The target is ribonuclease T1 from Aspergillus.

Target sequence: MLYSKLILLTPLLAHLTLASPNTCAYTCGTSCYTVSAISAAQSEGWKLWEEWRTVGKDKYPHTYHDYEGFDFPVEGPYLEFPILRNGEVFTGGEPGADRVIFNRRDEFAGVITHTGAEGDDFVGCDQY

Starting nanobody, numbered sequentially like the target: QVQLQESGGGLVQAGGSLRLSCAASGYTGIIYKMGWYRQAPGKEREFVAAILIDGSPTYADSVKGRFTISRDNAKNTVYLQMNSLKPEDTAVYYCAAEPDDDSDEIYWGQGTQVTVSS

The two are predicted to dock like this:
Amino acid sequence: MLYSKLILLTPLLAHLTLASPNTCAYTCGTSCYTVSAISAAQSEGWKLWEEWRTVGKDKYPHTYHDYEGFDFPVEGPYLEFPILRNGEVFTGGEPGADRVIFNRRDEFAGVITHTGAEGDDFVGCDQY
Amino acid sequence: QVQLQESGGGLVQAGGSLRLSCAASGYTGIIYKMGWYRQAPGKEREFVAAILIDGSPTYADSVKGRFTISRDNAKNTVYLQMNSLKPEDTAVYYCAAEPDDDSDEIYWGQGTQVTVSS
Repeated sequence: MLYSKLILLTPLLAHLTLASPNTCAYTCGTSCYTVSAISAAQSEGWKLWEEWRTVGKDKYPHTYHDYEGFDFPVEGPYLEFPILRNGEVFTGGEPGADRVIFNRRDEFAGVITHTGAEGDDFVGCDQY
Repeated sequence: QVQLQESGGGLVQAGGSLRLSCAASGYTGIIYKMGWYRQAPGKEREFVAAILIDGSPTYADSVKGRFTISRDNAKNTVYLQMNSLKPEDTAVYYCAAEPDDDSDEIYWGQGTQVTVSS
């Protein structure tokens, strides 16, 4: 009698309803950033730059000089703007460790972070 | 150092038009972004319009549809066509310019008065 084998298959079907893929475009340490999150941060930074406006103590957006020499897919000059791990768009306050980088043509360059770097230096976030 | 000279301000009746000009001199490189701010008596400076070297404009909501910004890249000159002027447009209009370099430097003109009477 195969009574116990039929019962054991039921829990396996319940797990199929949980699968929803996470789509990180970049990961900075343990923080996942989707395309939507990156686009929202860049769009706010671009809007502020167009109007000669800044937010936060360190006046974002501002020029990113690329002293680290990243191999960005677009040419500079670059701007940096905070991207927040809590999912909100930066409007002032604490900028956190992570930055979206774009140029003065609103072309996306990359995501970089202070996490894992020395002092005020940056390292690249992992692209997926 | 970029030097900016505004012209074209004056007194105009409500509903009228003025055209402001701002010429940049003392700079031989590219001026990436040029534009206008204004300041009414007792108020903070407010953004009016800006234009990038490729001709892409940005306007404050209060002037959209009435004001048109343009530039002549060969002359490093920006223009502001102001139509359907209202008394609340009365202000000193300041030209601004940002060179295309690694600095965040913004250069400002001395301003030109625009007065709109009812």

All structures and binding effects here, however plausible, are computed rather than measured.

## Mutant 1

If we swap in Leu52Arg + Asp102Met, is the binder predicted to hold the target any differently?

Result: Yes, it holds on better and becomes the current lead. In CDR2, Leu52 lay against the target's Trp46 and Trp49; arginine keeps the Trp46 contact and adds a salt bridge to the target's Glu50. In CDR3, Met102 meets the target's Thr63 and His65, as aspartate did, but without a charge. Either change could account for the gain.

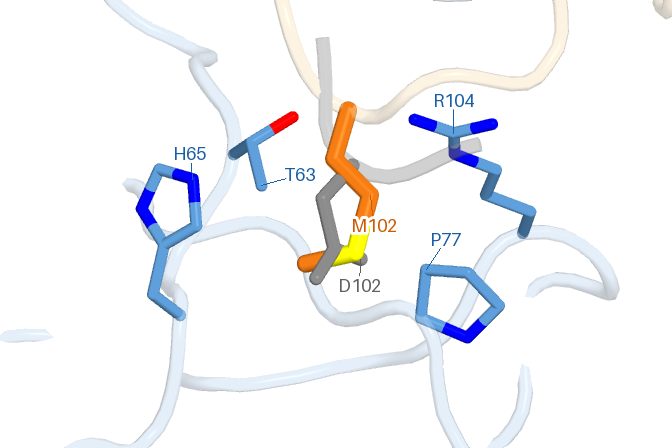
Asp102Met near the target's Thr63 and His65, with the old side chain gray, the new one orange and target residues blue. Here and below, any dashes link polar atoms that lie close in one sampled model; the discussion ignores those that don't recur across predictions.

## Mutant 2

After Asp104His + Ile106Val, is the binder expected to attach better?

Result: No, it attaches less well, so the lead stays. The binder's Asp104, in CDR3, touched the target's His62 and hydrogen-bonded to both the backbone and side chain of Thr63. Histidine reaches the target's Trp49 but gives up His62 and the backbone bond. The smaller Val106 still meets the target's Trp52, though it may fill that space less well.

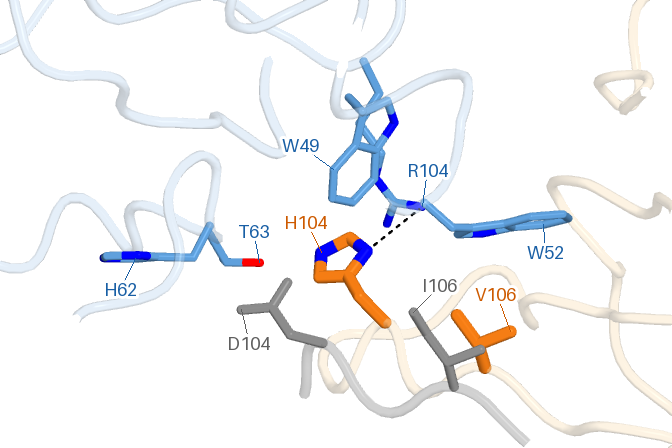
Asp104His + Ile106Val with the target's Trp52, His62 and Thr63.

## Mutant 3

Would Glu98Asp tighten or loosen the predicted grip?

Result: Loosen it greatly, and the change is dropped. Glu98, in CDR3, rested against the target's Trp52 and hydrogen-bonded to it. Aspartate keeps the charge but loses the bond, probably because it is one carbon shorter. Nearby, the binder's Asp100 loses its salt bridge to the target's Arg104.

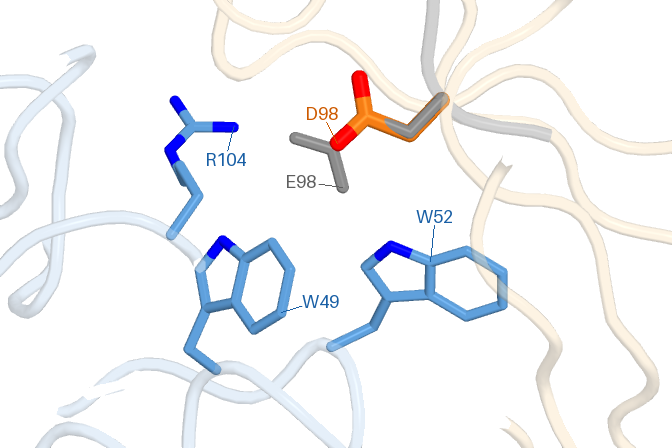
Glu98Asp beside the target's Trp49, Trp52 and Arg104.

## Mutant 4

With Lys33Trp swapped in, does the modelled hold change?

Result: Yes, it is far weaker, and the lead keeps lysine. Lys33, in CDR1, lay along the target's Trp52 and hydrogen-bonded to the backbone of Trp49. Tryptophan retains only the Trp52 contact. The binder also shifts, and its framework residues Tyr37 and Phe47 lose the target's Glu51. A bulky ring seems a poor substitute for a slender chain with a charged tip.

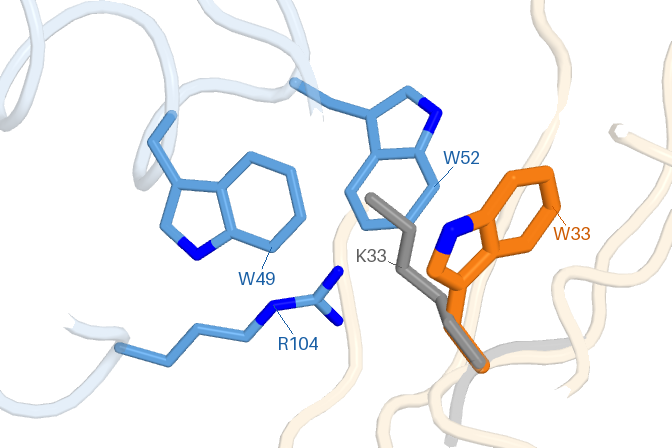
Lys33Trp near the target's Trp49 and Trp52, with the old binder laid onto the new pose.

## Mutant 5

Does Thr58Trp + Glu98Gln improve the predicted attachment?

Result: Yes, it attaches better and is the new lead. Thr58, in CDR2, reached only the target's Glu50. Tryptophan spreads across the target's helix at Trp46, Lys47, Glu50 and Glu51, hydrogen-bonding to Glu51. Gln98, neutral but as long as glutamate, preserves the bond to the target's Trp52 and also meets Trp49. The broader coverage plausibly helps, though the changes share the credit.

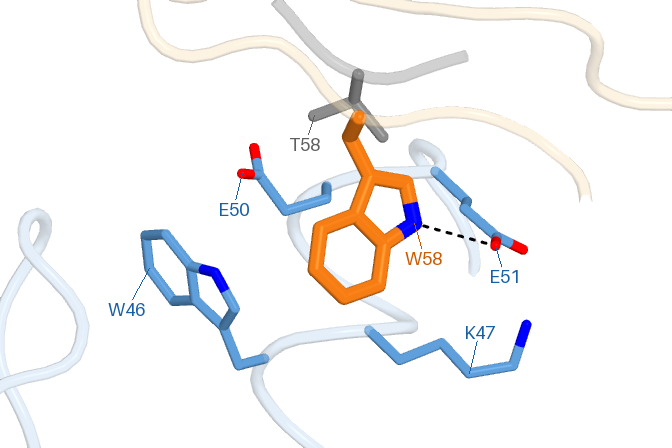
Thr58Trp against the target's Trp46, Lys47, Glu50 and Glu51.

## Mutant 6

Is Tyr32Glu + Asp101Leu expected to tighten or loosen the grip?

Result: Loosen it sharply, so neither change is kept. Tyr32, in CDR1, leaned on the target's Trp49 and hydrogen-bonded to it, whereas glutamate finds no lasting contact. In CDR3, Leu101 keeps a backbone hydrogen bond to the target's Arg104 but cannot form aspartate's salt bridge. Both losses may contribute.

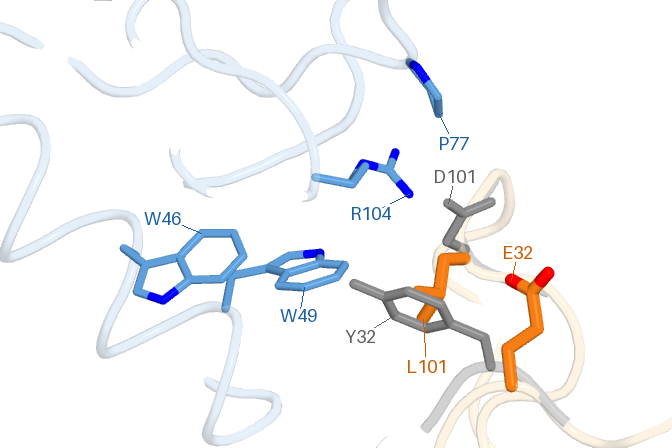
Tyr32Glu + Asp101Leu near the target's Trp49 and Arg104.

## Mutant 7

If we swap in Trp58Ser, does the binder hold on any differently in the prediction?

Result: Yes, it loses much of its hold, and tryptophan stays. Serine touches and hydrogen-bonds to the target's Glu50, much as the original threonine did, but abandons Trp46, Lys47 and Glu51. Made alone, this change shows that Trp58 matters to the lead, probably through its broad contact with the helix.

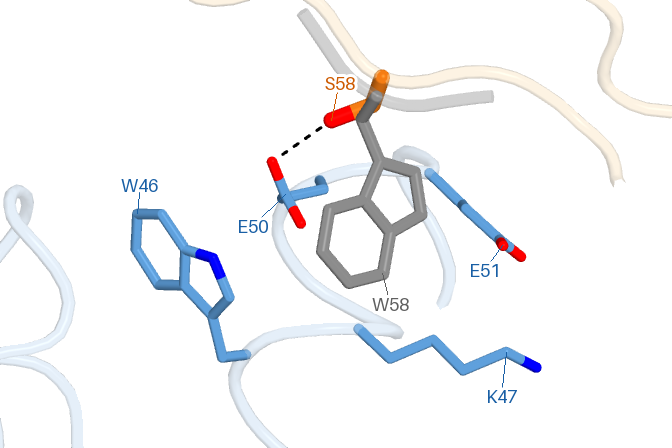
Trp58Ser beside the target's Trp46, Lys47, Glu50 and Glu51.

## Mutant 8

After Pro99Gly, is the binder predicted to attach better?

Result: Yes, it does, and this mutant takes the lead. Pro99, in CDR3, had no steady contact, and glycine only grazes the target's Arg104. The binder's Asp100, however, regains its salt bridge to Arg104. Its Tyr32 now touches that arginine and hydrogen-bonds to its backbone, while Asp101 loses some contact with it. Replacing rigid proline may let the loop settle more favorably.

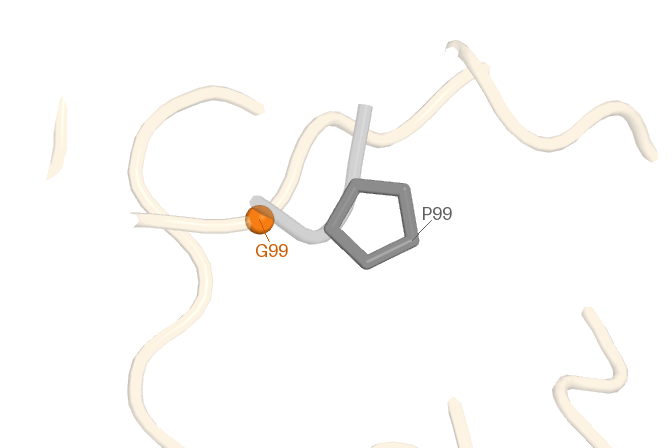
Pro99Gly, with no target residue close enough to be drawn.

## Mutant 9

Would Lys33Asn + Ser103Thr tighten or loosen the modelled grip?

Result: Loosen it greatly, and the lead is unchanged. In the lead, Lys33 lies along the target's Trp52, hydrogen-bonds to the backbone at Trp49 and Glu50, and forms a salt bridge with Glu50. Ser103, in CDR3, just brushes the target's Arg104. The mutant cannot be placed reliably, so its contacts are unknown. Losing lysine's reach and charge is a plausible cause, but threonine may contribute.

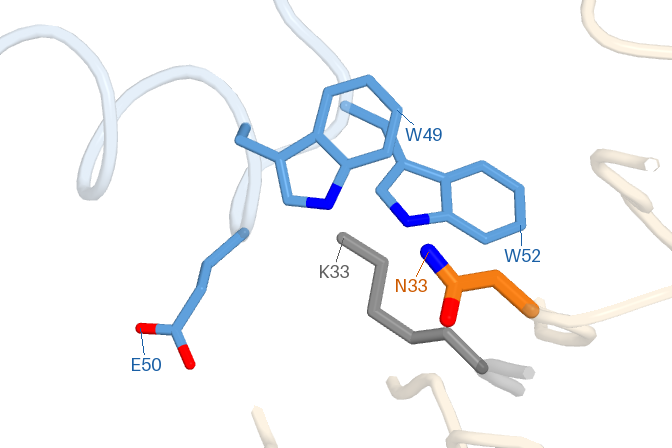
Lys33Asn with the target's Trp49, Glu50 and Trp52.

## Mutant 10

Does swapping in Tyr32Ile alter the expected hold?

Result: Not really; it is about the same, and the lead keeps tyrosine. Isoleucine still rests against the target's Trp49 and Arg104 but lacks tyrosine's hydrogen bonds. The binder's Lys33 and Asp100 lose their salt bridges, while its Lys33 and Arg52 gain contact with Trp49. Nonpolar contact may be enough at position 32, or the gains may offset the losses.

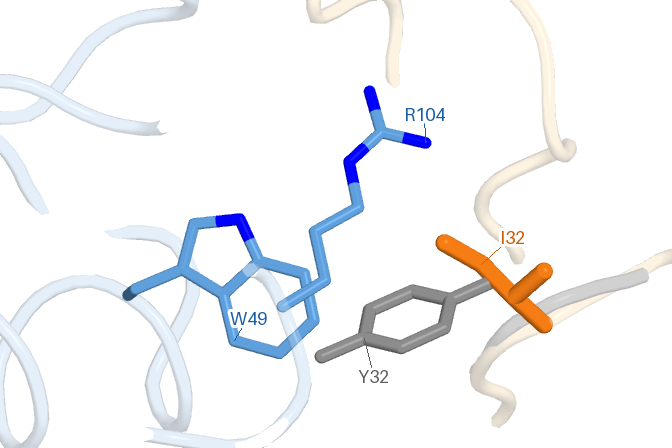
Tyr32Ile near the target's Trp49 and Arg104, with the old binder laid onto the new pose.

## Mutant 11

With Ser103Tyr + Asp104Met, is the binder predicted to attach better than before?

Result: No, it attaches less well, and both changes are dropped. Serine lightly touched the target's Arg104, but Tyr103 has no stable partner. The binder's Met104 meets the target's Trp49 and Arg104, leaving His62 and Thr63 behind. Methionine cannot reproduce aspartate's hydrogen bonds to Thr63, which may explain part of the decline.

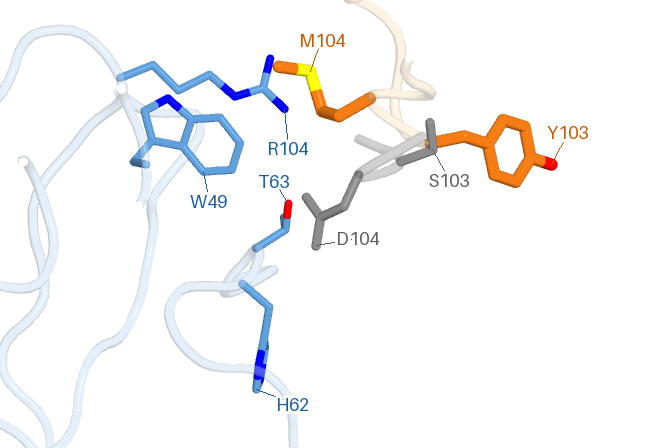
Ser103Tyr + Asp104Met with the target's Trp49, His62, Thr63 and Arg104.

## Mutant 12

Should we expect Gln98Ser + Asp101Phe to tighten or loosen the grip?

Result: Loosen it considerably, so the lead stands. Ser98 still hydrogen-bonds to the target's Trp52 but loses Trp49. Phe101 only skims the target's Pro77 and Arg104, without the backbone bond Asp101 made to that arginine. Contacts from the binder's Tyr32 and Lys33 also thin out. Keeping the Trp52 bond is not enough to save this pair.

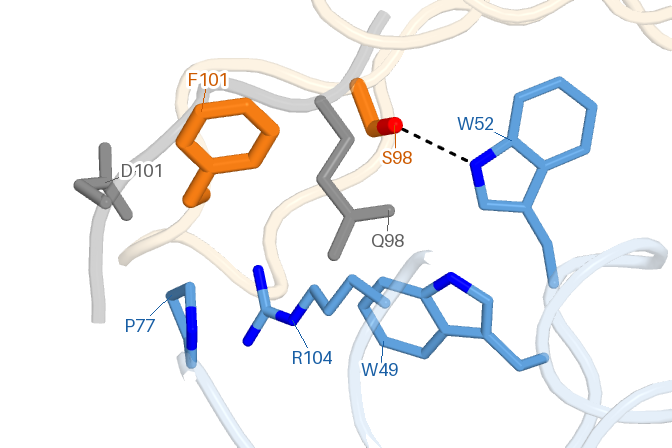
Gln98Ser + Asp101Phe near the target's Trp49, Trp52, Pro77 and Arg104.

## Mutant 13

If we swap in Trp58Tyr + Ile106Phe, does the computed hold change?

Result: Yes, it is much weaker, and neither change is carried forward. Tyr58 keeps contact with the target's Glu50 and the bond to Glu51, but its smaller ring misses Trp46 and Lys47. Phe106 meets the target's Trp52, as isoleucine did. Reduced helix coverage fits the serine result at position 58, although phenylalanine's bulk could also be costly.

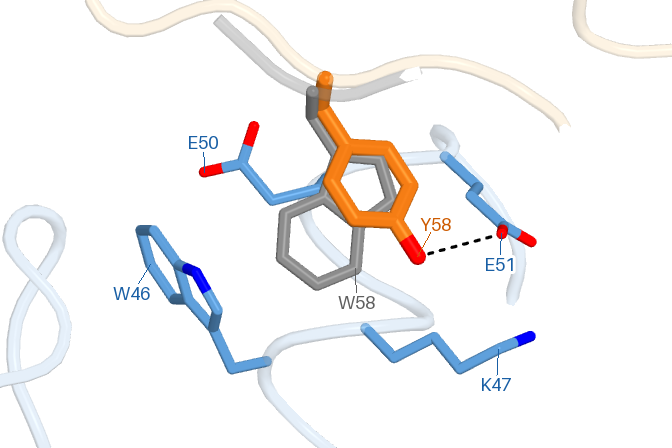
Trp58Tyr beside the target's Trp46, Lys47, Glu50 and Glu51.

## Mutant 14

Does Met34Gln + Gln98Val improve the modelled attachment?

Result: No, it attaches far less well, and the lead remains. Position 34, in CDR1, is at the fringe of the target's Trp52 with either side chain. Val98 touches the target's Trp49 and Trp52 but cannot make glutamine's hydrogen bond, and the binder's Tyr32 loses Trp49. Position 34 usually faces the nanobody's core, so a polar residue there might also disturb the fold.

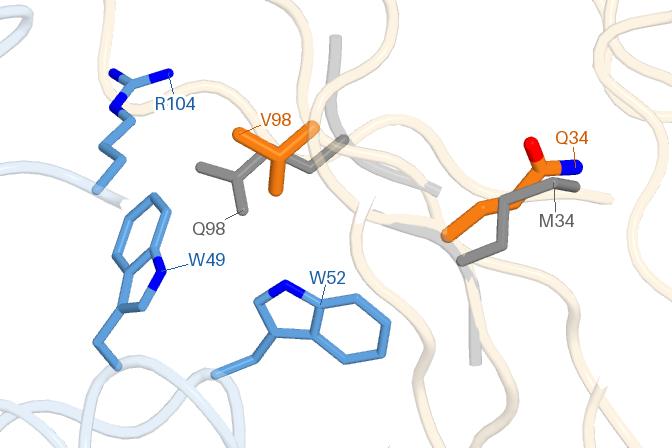
Met34Gln + Gln98Val near the target's Trp49 and Trp52.

## Mutant 15

Would Met34Ile + Arg52Lys tighten or loosen the predicted grip?

Result: Loosen it, so both are set aside. Ile34, like methionine, hardly reaches the target's Trp52. The binder's Lys52 keeps the salt bridge to the target's Glu50 but loses Trp46, and Lys33 loses its own salt bridge to Glu50. Arginine's flat tip may suit this spot by offering both charge and surface, though Ile34's part is unresolved.

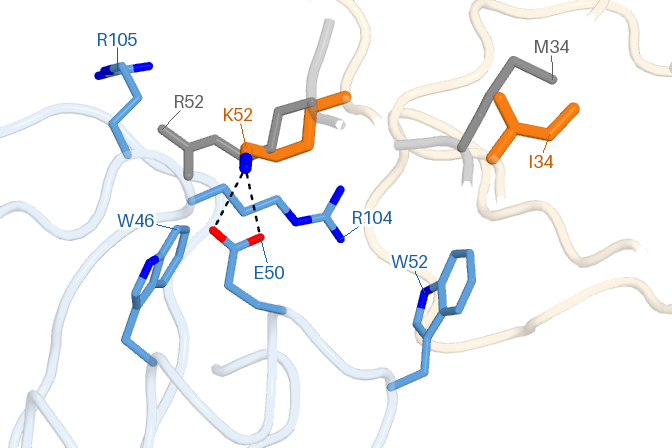
Met34Ile + Arg52Lys with the target's Trp46, Glu50 and Trp52.

## Mutant 16

With Gln98Ile + Asp104Tyr swapped in, is the binder expected to hold on any differently?

Result: Yes, it holds far more weakly, and the lead is retained. The changes remove the side chains that hydrogen-bonded to the target's Trp52 and Thr63. No trustworthy binding position emerges, so there are no new contacts to explain the decline or divide the blame.

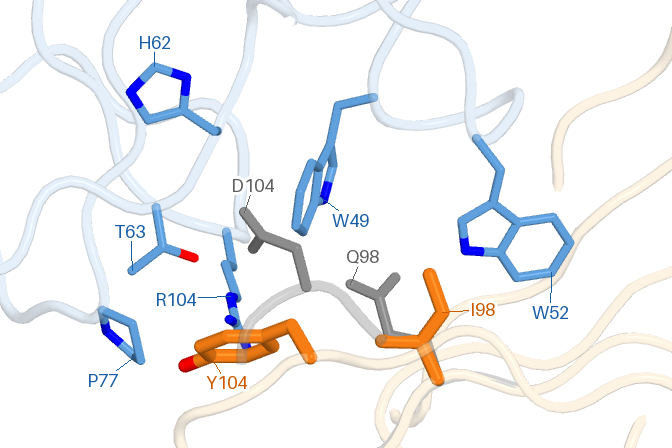
Gln98Ile + Asp104Tyr near the target's Trp52, His62 and Thr63, with the mutant laid onto the earlier design's pose.

## What the target wants

The best design carries Leu52Arg + Thr58Trp + Glu98Gln + Pro99Gly + Asp102Met. It is predicted to bind far better than the starting nanobody, with a confidently modelled interface.

Final sequence: QVQLQESGGGLVQAGGSLRLSCAASGYTGIIYKMGWYRQAPGKEREFVAAIRIDGSPWYADSVKGRFTISRDNAKNTVYLQMNSLKPEDTAVYYCAAQGDDMSDEIYWGQGTQVTVSS

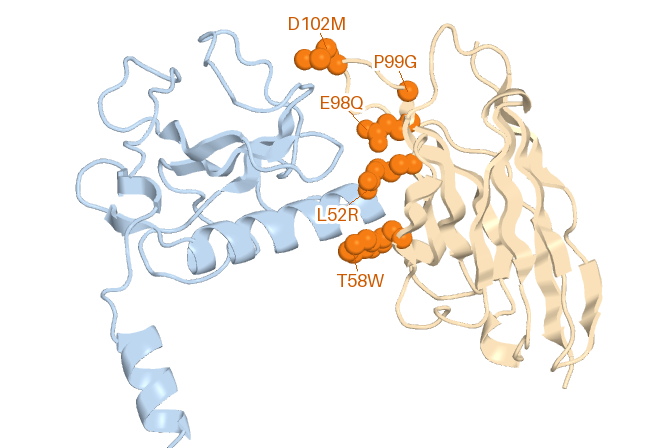
The whole final complex, with the target pale blue, the binder pale orange and side chains that differ from the start as orange spheres.

Along the target's helix, the predictions favor broad contact and positive charge. The binder's Trp58 spans Trp46, Lys47, Glu50 and Glu51, while its Lys33 and Arg52 pair with Glu50. A small residue at 58 or a bulky ring at 33 is strongly disfavored.

The target's Trp52 is surrounded by the binder's Lys33, Tyr37, Ala50, Ala96, Gln98 and Ile106. Position 98 appears to need a long side chain that can hydrogen-bond, such as glutamine or glutamate. Position 32 accepts tyrosine or isoleucine against the target's Trp49 and Arg104.

In the rest of CDR3, the predictions favor flexible glycine at 99, with Asp100 and Asp101 facing the target's Arg104. The binder's Met102 lies against the target's Thr63, His65 and Pro77, and its Asp104 hydrogen-bonds to Thr63. They argue against larger replacements for the binder's Asp101 and Asp104, though these were only tried alongside other changes.